The target is a DNA-binding protein from Xanthomonas: MSRKSQMQQFTPRSPQQARQWLEANGMTVSAFARQHGVDRSVVHDLLRGRSQGKYGESHKAAVALGLKAPPNSATQIPTAKSSKG

The starting nanobody, numbered sequentially rather than by an antibody scheme: QVQLVESGGGLVQAGGSLRLSCAASGFLSNVIYMGWYRQAPGKQRELVAAIYVVGGTAYGDSVKGRFTISRGNAKNTVYLQMNSLSVEDTAVYYCARVRLGYTPGGSFEFQYYWGQGTQVTVSS

A model of the two together, with the target as the first chain:
Amino acid sequence: MSRKSQMQQFTPRSPQQARQWLEANGMTVSAFARQHGVDRSVVHDLLRGRSQGKYGESHKAAVALGLKAPPNSATQIPTAKSSKG
Amino acid sequence: QVQLVESGGGLVQAGGSLRLSCAASGFLSNVIYMGWYRQAPGKQRELVAAIYVVGGTAYGDSVKGRFTISRGNAKNTVYLQMNSLSVEDTAVYYCARVRLGYTPGGSFEFQYYWGQGTQVTVSS
């Protein structure tokens, strides 16, 4: 084995693994999309491998599905203070 | 209200191990992962480890192979096992619940809910 080859940087889920998770939890693509505030077509394209989740809403949805690593730095963050309710 | 409470920090010798715990409470919709970030003085808060709601984990480059994130029996509890610690691991470690959503300004953003932090200090 090569030196350092045993370390994993990020182990993304495949689109197949993400689909399996949704099925295991009885969650439709529409329900997942609504729960995360993303367009259903964006989620669908990611799960079919038609989108690589590189930018914008597609990237955020890809992170939510475990297809992409979380942002490395927590920079410009909306305040986490509770809203009313 | 959302609350996260970290515990398990402290002073440890280089080469040693430490286990952090985080207990989260309060309802929060659209959570995509829980995880650990750390911040050393004068540096940005950086990802250490994440565990996704959909399963799977991610690790920051500087901690891979040494740290392991896991979820407790209660799904609102996460742990960070830290092995082979070095002085560079000295930081305040923050637990986070991270969701996606729209800000009041209409931006679709990651939204981070932080605990108070727990200090980890590695002595040489």
């Amino acid at each position: 084995m090569s030196r350092k080859s045993q370390m994993q940087q990020f182990t993304p889920r495949s689109p197949q693994q993400a689909r399996q998770w949704l099925e295991a939890n009885g969650m439709t693509v529409s329900a997942f999309a609504r729960q995360h505030g993303v367009d259903r077509s964006v989620v669908h394209d990611l799960l079919r491998g038609r989108s690589q989740g590189k930018y914008g809403e597609s990237h955020k949805a890809a992170v939510a599905l475990g297809l992409k690593a979380p942002p490395n730095s927590a920079t410009q963050i909306p305040t986490a203070k509770s809203s009313k309710g | 209200q959302v609350q996260l409470v970290e515990s398990g920090g402290g002073l440890v010798q280089a080469g040693g191990s430490l286990r952090l715990s985080c207990a989260a409470s309060g309802f929060l919709s659209n959570v995509i992962y829980m995880g650990w970030y750390r911040q050393a003085p004068g540096k940005q808060r950086e990802l250490v480890a994440a565990i996704y709601v959909v399963g799977g984990t991610a690790y920051g480059d500087s901690v891979k192979g040494r740290f392991t994130i896991s979820r407790g029996n209660a799904k609102n509890t996460v742990y960070l096992q830290m092995n082979s610690l070095s002085v560079e691991d000295t930081a305040v470690y923050y637990c986070a619940r991270v969701r996606l959503g729209y800000t009041p300004g209409g931006s679709f953003e990651f939204q981070y809910y932080w605990g108070q932090g727990t200090q980890v200090t590695v002595s040489s």

Nothing here is measured in a lab: the structures and the effect of every substitution are computed predictions.

## Trial 1: Phe110

Is F110L worth synthesizing for tighter binding? No, it is predicted to bind worse than the start, which remains the template, the best design so far. In CDR3, Phe110 rests against the target's Lys60, Val63 and Pro71. The variant cannot be placed reliably, perhaps because the smaller leucine underfills that site.

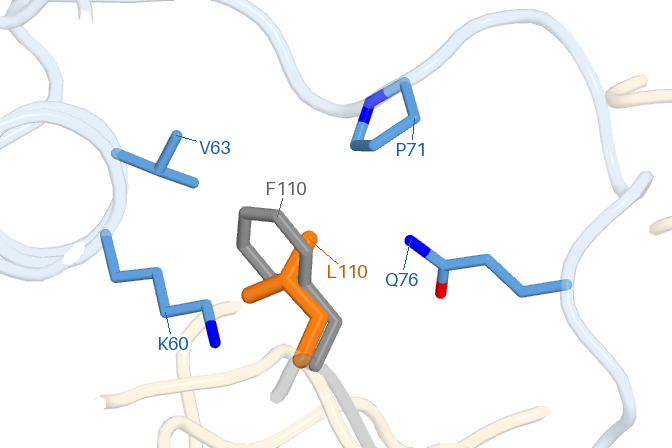
F110L, with the old side chain gray, the new one orange, and target Lys60, Val63 and Pro71 blue. Throughout, dashed lines are the polar contacts of just the one model drawn; only those that persist from model to model count as bonds in the text.

## Trial 2: Ile32

Can you order I32H without worrying about losing binding? No, predicted binding drops. Ile32 in CDR1 touches the target's Ala64, and histidine leaves the binding mode uncertain. A polar ring may suit this small nonpolar contact poorly.

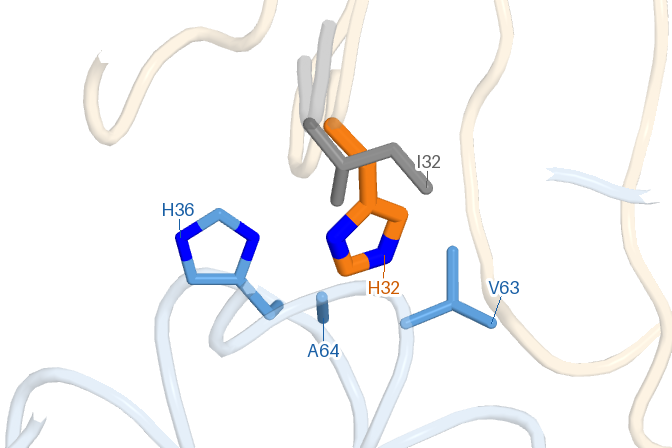
I32H beside target His36, Val63 and Ala64.

## Trial 3: Asn30, Phe108 and Phe110

Does N30W+F108W+F110D make a weaker binder? Yes, the prediction is weaker, with no dependable complex. Asn30 in CDR1 hydrogen-bonds to the target's Gln35 backbone, while Phe108 in CDR3 covers target Gly37, Val38, Glu57 and Lys60. Bulky tryptophans or a charge replacing Phe110 could be responsible, but their effects cannot be separated.

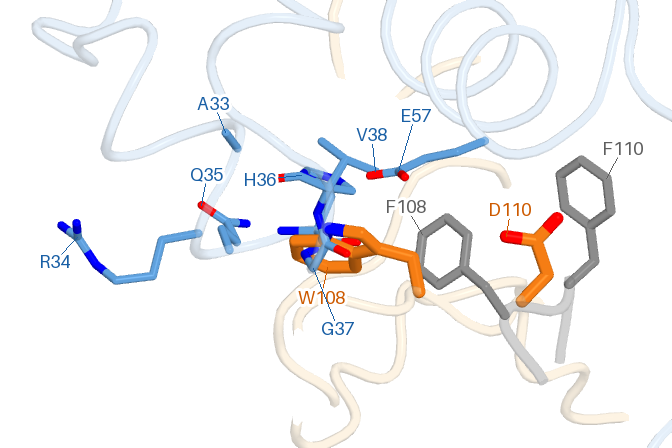
F108W+F110D laid onto the template's pose, near target His36, Gly37, Val38 and Glu57.

## Trial 4: Tyr112

Is Y112V worth making for a tighter grip? Probably not; modelled binding looks unchanged, so the template stays. Tyr112 in CDR3 touches target Ala74, whereas valine meets target Ile77 and Thr79 and pairs its backbone with Pro78 and Ala80. This end of the target may simply accept either arrangement.

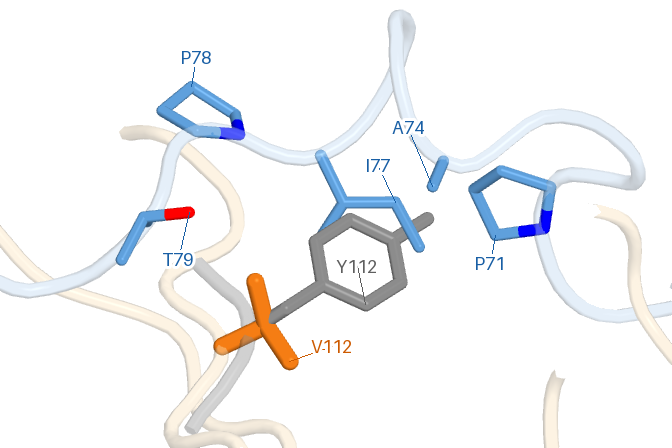
Y112V near target Ala74, Ile77, Pro78 and Thr79.

## Trial 5: Val54

Can you introduce V54R without sacrificing binding? No, binding is expected to fall. Val54 in CDR2 nestles against target Arg13, Trp21 and Leu65. Arginine yields no trustworthy placement, plausibly because it brings a positive charge to a largely nonpolar patch beside another arginine.

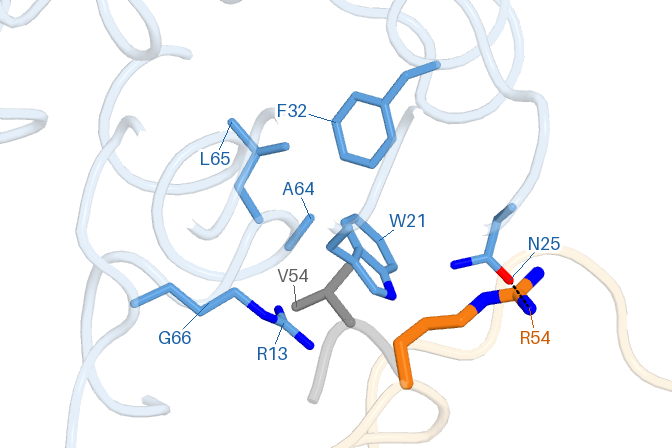
V54R beside target Arg13, Trp21 and Leu65.

## Trial 6: Tyr52

Does Y52P weaken the binder? No, computed binding is about the same, and the template stands. Tyr52 in CDR2 contacts target Phe10, Gly66 and Pro70 and hydrogen-bonds to the Lys68 backbone. Proline keeps no lasting contact, and neighbouring bonds to target Arg13 disappear. The contacts do not explain this tolerance.

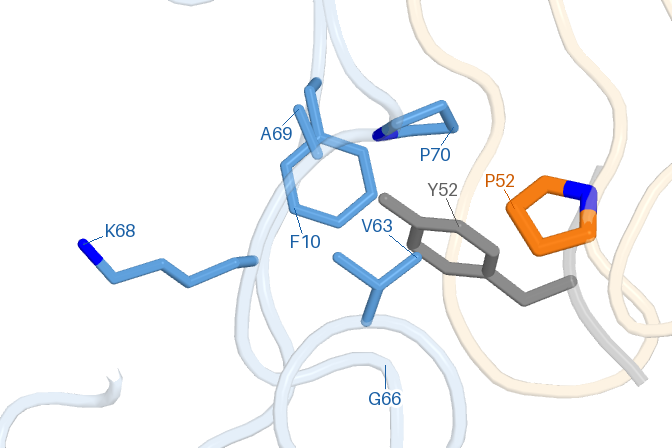
Y52P near target Phe10, Gly66, Lys68 and Pro70.

## Trial 7: Thr57

Would T57L repay synthesis if you want tighter binding? Probably not; the prediction is about level, so it is not kept. Thr57 in CDR2 only grazes target Phe10 and Thr11. Leu57 and binder Tyr59 gain backbone hydrogen bonds with target Thr11 and Gln9, respectively, without evident benefit.

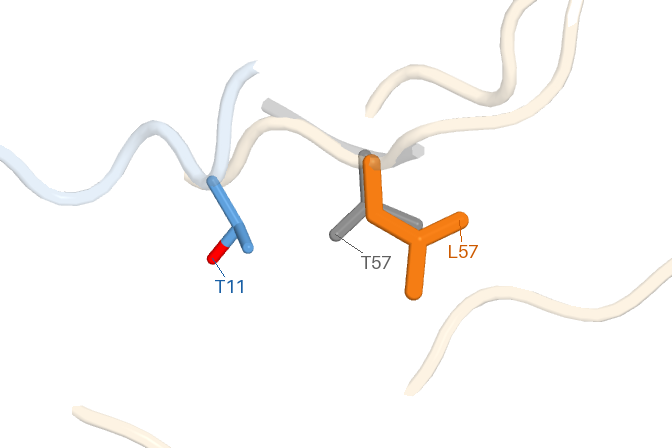
T57L beside target Thr11.

## Trial 8: Ile32

Is I32Y safe to order if binding must hold? No, modelled binding declines. Isoleucine's contact with target Ala64 gives way to an uncertain complex. Tyrosine and histidine both fare worse, suggesting that this spot prefers a compact aliphatic side chain to a ring.

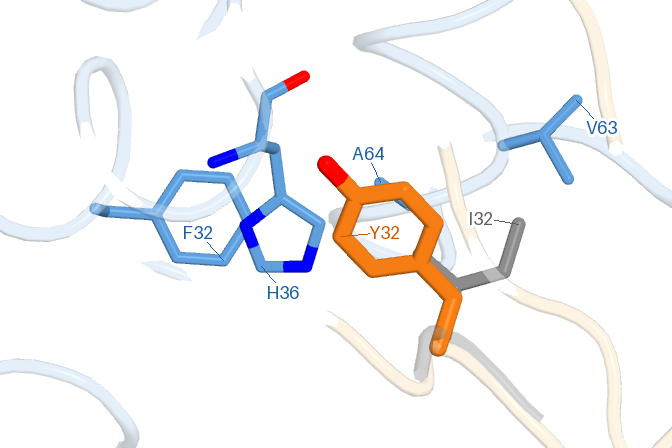
I32Y laid onto the template's pose, near target Phe32, His36 and Ala64.

## Trial 9: Tyr52, Val54 and Phe110

Does Y52I+V54S+F110D loosen binding? Yes, it is predicted to, and no convincing complex emerges. Serine would offer less nonpolar surface to target Trp21 and Leu65, and aspartate would put a charge beside target Val63 and Pro71. Both weaker triple variants contain F110D, which is suggestive but does not isolate it.

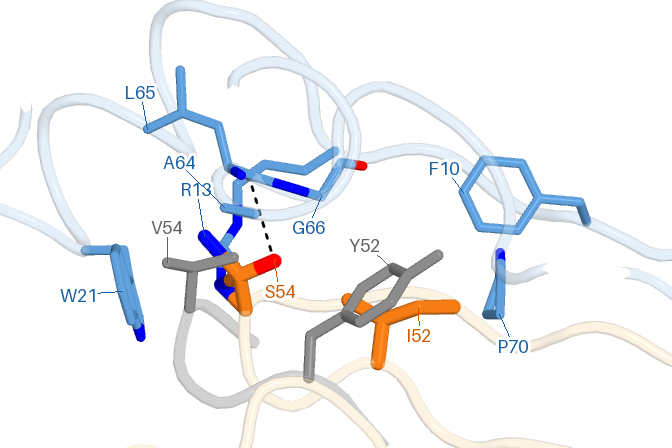
Y52I+V54S near target Phe10, Trp21, Leu65 and Pro70.

## Trial 10: Val54, Ala58 and Phe108

Is V54F+A58M+F108Y worth synthesizing for higher affinity? Probably not; computed binding looks unchanged, leaving the template in place. Phe54 still touches target Arg13 and Trp21 but loses the backbone bond to Arg13. Met58 in CDR2 reaches beyond target Phe10 to Pro12, Ala69 and Pro70, and Tyr108 hydrogen-bonds to the target's His36 backbone. Gains and losses may cancel.

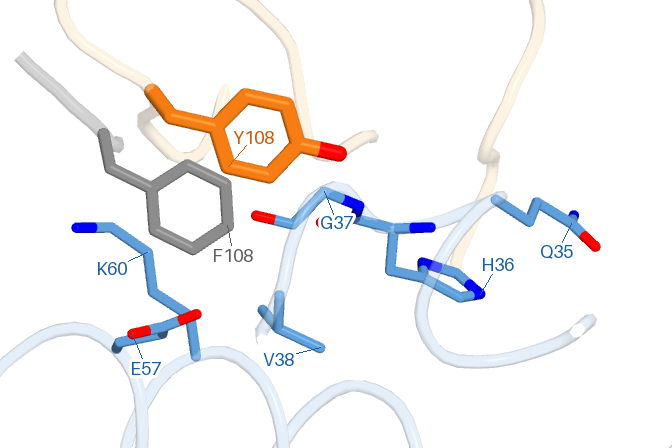
F108Y beside target His36, Gly37 and Lys60.

## Trial 11: Tyr52

Can you order Y52Q without giving up binding? Yes, binding is expected to hold steady, though the template keeps tyrosine. Glutamine loses the ring's contacts with target Phe10 and Gly66, retains Pro70, and hydrogen-bonds to the target backbone at Val63 and Lys68. As with proline, the aromatic ring seems dispensable.

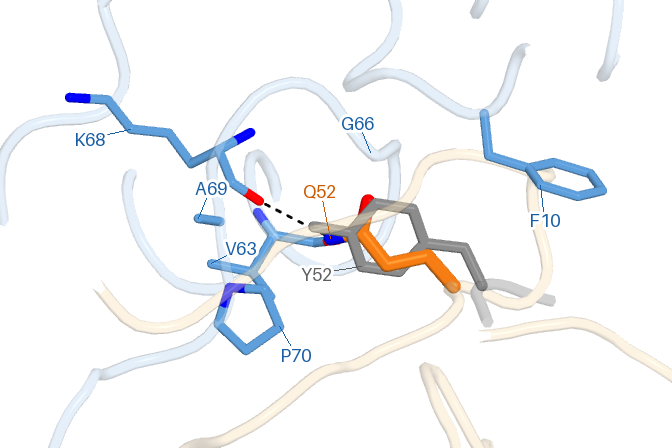
Y52Q near target Val63, Lys68 and Pro70.

## Trial 12: Asn30, Val54 and Tyr113

Does N30S+V54I+Y113Q make the nanobody bind more weakly? No, predicted binding is similar, and the template stays. Ser30 preserves the hydrogen bond to target Gln35, and Ile54 still lies against target Trp21 and Leu65, as conservative substitutions might. In CDR3, Gln113 gives up tyrosine's contact with target Ala80.

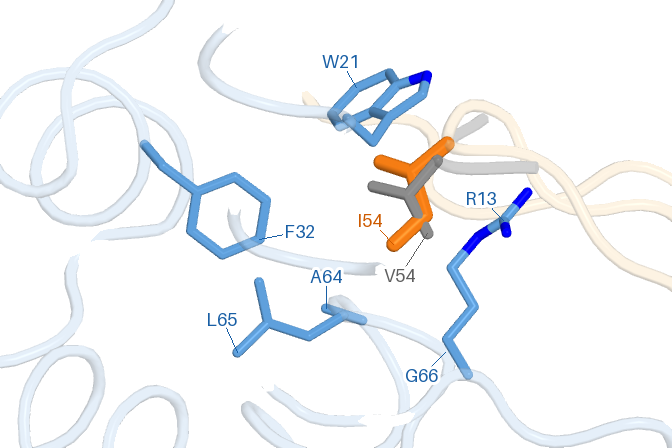
V54I beside target Arg13, Trp21 and Leu65.

## Trial 13: Tyr33, Tyr102 and Phe108

Is Y33F+Y102R+F108P worth making for tighter binding? Yes, it is predicted to bind far better and becomes the template. In CDR1, Phe33 lacks tyrosine's hydroxyl and touches target Pro71 as well as Pro70; aromatic rings often pair well with prolines. In CDR3, Arg102 settles against target Gly37, which tyrosine only brushes. Pro108 releases that glycine but keeps target Val38, Glu57 and Lys60. No single substitution can take the credit.

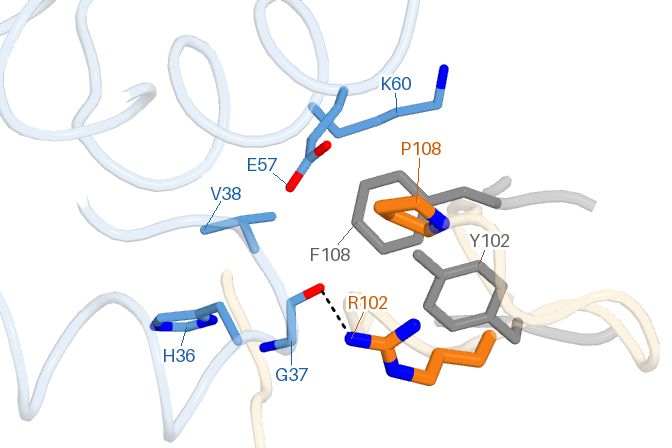
Y102R+F108P near target Gly37, Val38, Glu57 and Lys60.

## Trial 14: Gly101

Can you add G101V without risking binding? Yes, modelled binding improves, and valine joins the template. Gly101 in CDR3 has no stable target contact, and valine only skims target His36. Binder Pro108 trades its packing against target Lys60 for a backbone hydrogen bond. These contacts explain little; replacing a flexible glycine may steady the loop.

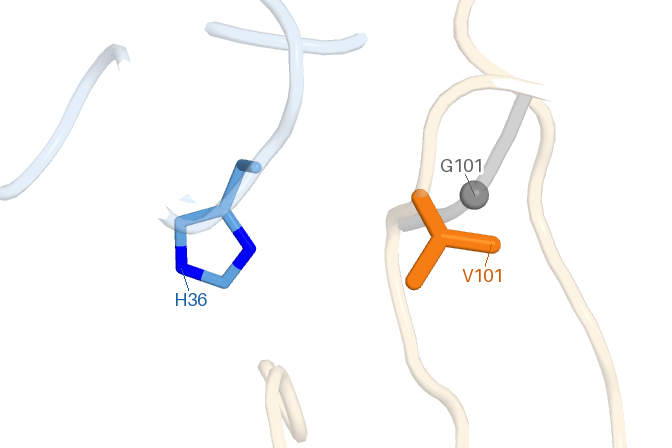
G101V beside target His36.

## Trial 15: Pro108

Does P108V make this a weaker binder? No, a stronger one by prediction, and it is carried forward. Valine keeps proline's contacts with target Val38 and Glu57 and its backbone bond to Lys60, while restoring packing against that lysine. Elsewhere, binder Ile32 gains target His36 and binder Phe110 gains target His59, though binder Val53 loses target Trp21. A small branched side chain may seat the loop better.

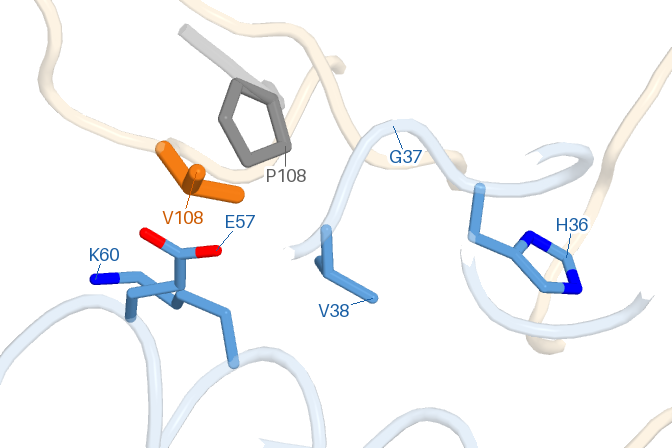
P108V near target Val38, Glu57 and Lys60.

## Trial 16: Leu100

Is L100Y worth synthesizing to strengthen binding? No, it is predicted to bind far worse, so the template keeps leucine. Leu100 in CDR3 lies against target Lys60, whose long side chain offers nonpolar surface. With tyrosine the complex cannot be modelled reliably, possibly because the ring lacks room.

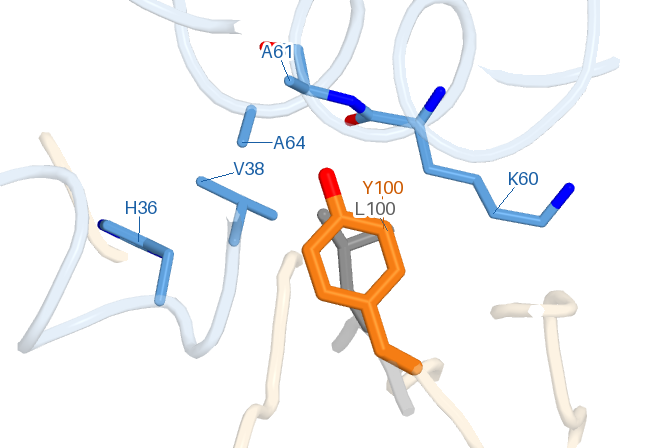
L100Y near target His36, Lys60 and Ala64.

## What the target wants

The best design, Y33F+G101V+Y102R+F108V, is predicted to bind far better than the start: QVQLVESGGGLVQAGGSLRLSCAASGFLSNVIFMGWYRQAPGKQRELVAAIYVVGGTAYGDSVKGRFTISRGNAKNTVYLQMNSLSVEDTAVYYCARVRLVRTPGGSVEFQYYWGQGTQVTVSS

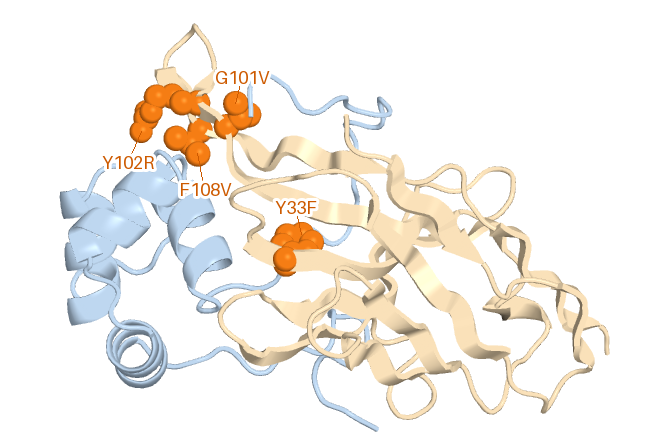
The final complex, with the target pale blue, the binder pale orange and the substituted side chains as orange spheres.

The predictions favor a largely nonpolar face against the target's helical stretch from Glu57 to Leu65. On the binder, that means aliphatic Ile32 and Leu100, aromatic Phe110, compact Val108, and a hydrophobic residue at 54 beside target Trp21. Valine is also preferred to glycine at 101, perhaps for loop shape.

Around this core, binder Phe33 covers target Pro70 and Pro71, while binder Arg102 and Glu109 form salt bridges with target Glu57 and Lys60, respectively. Their separate contributions are untested. Binder positions 52, 57 and 112 accept some substitutions without predicted gain, even where hydrogen bonds are added.

The predictions disfavor histidine or tyrosine at binder position 32, arginine at 54, leucine and possibly aspartate at 110, and especially tyrosine at 100.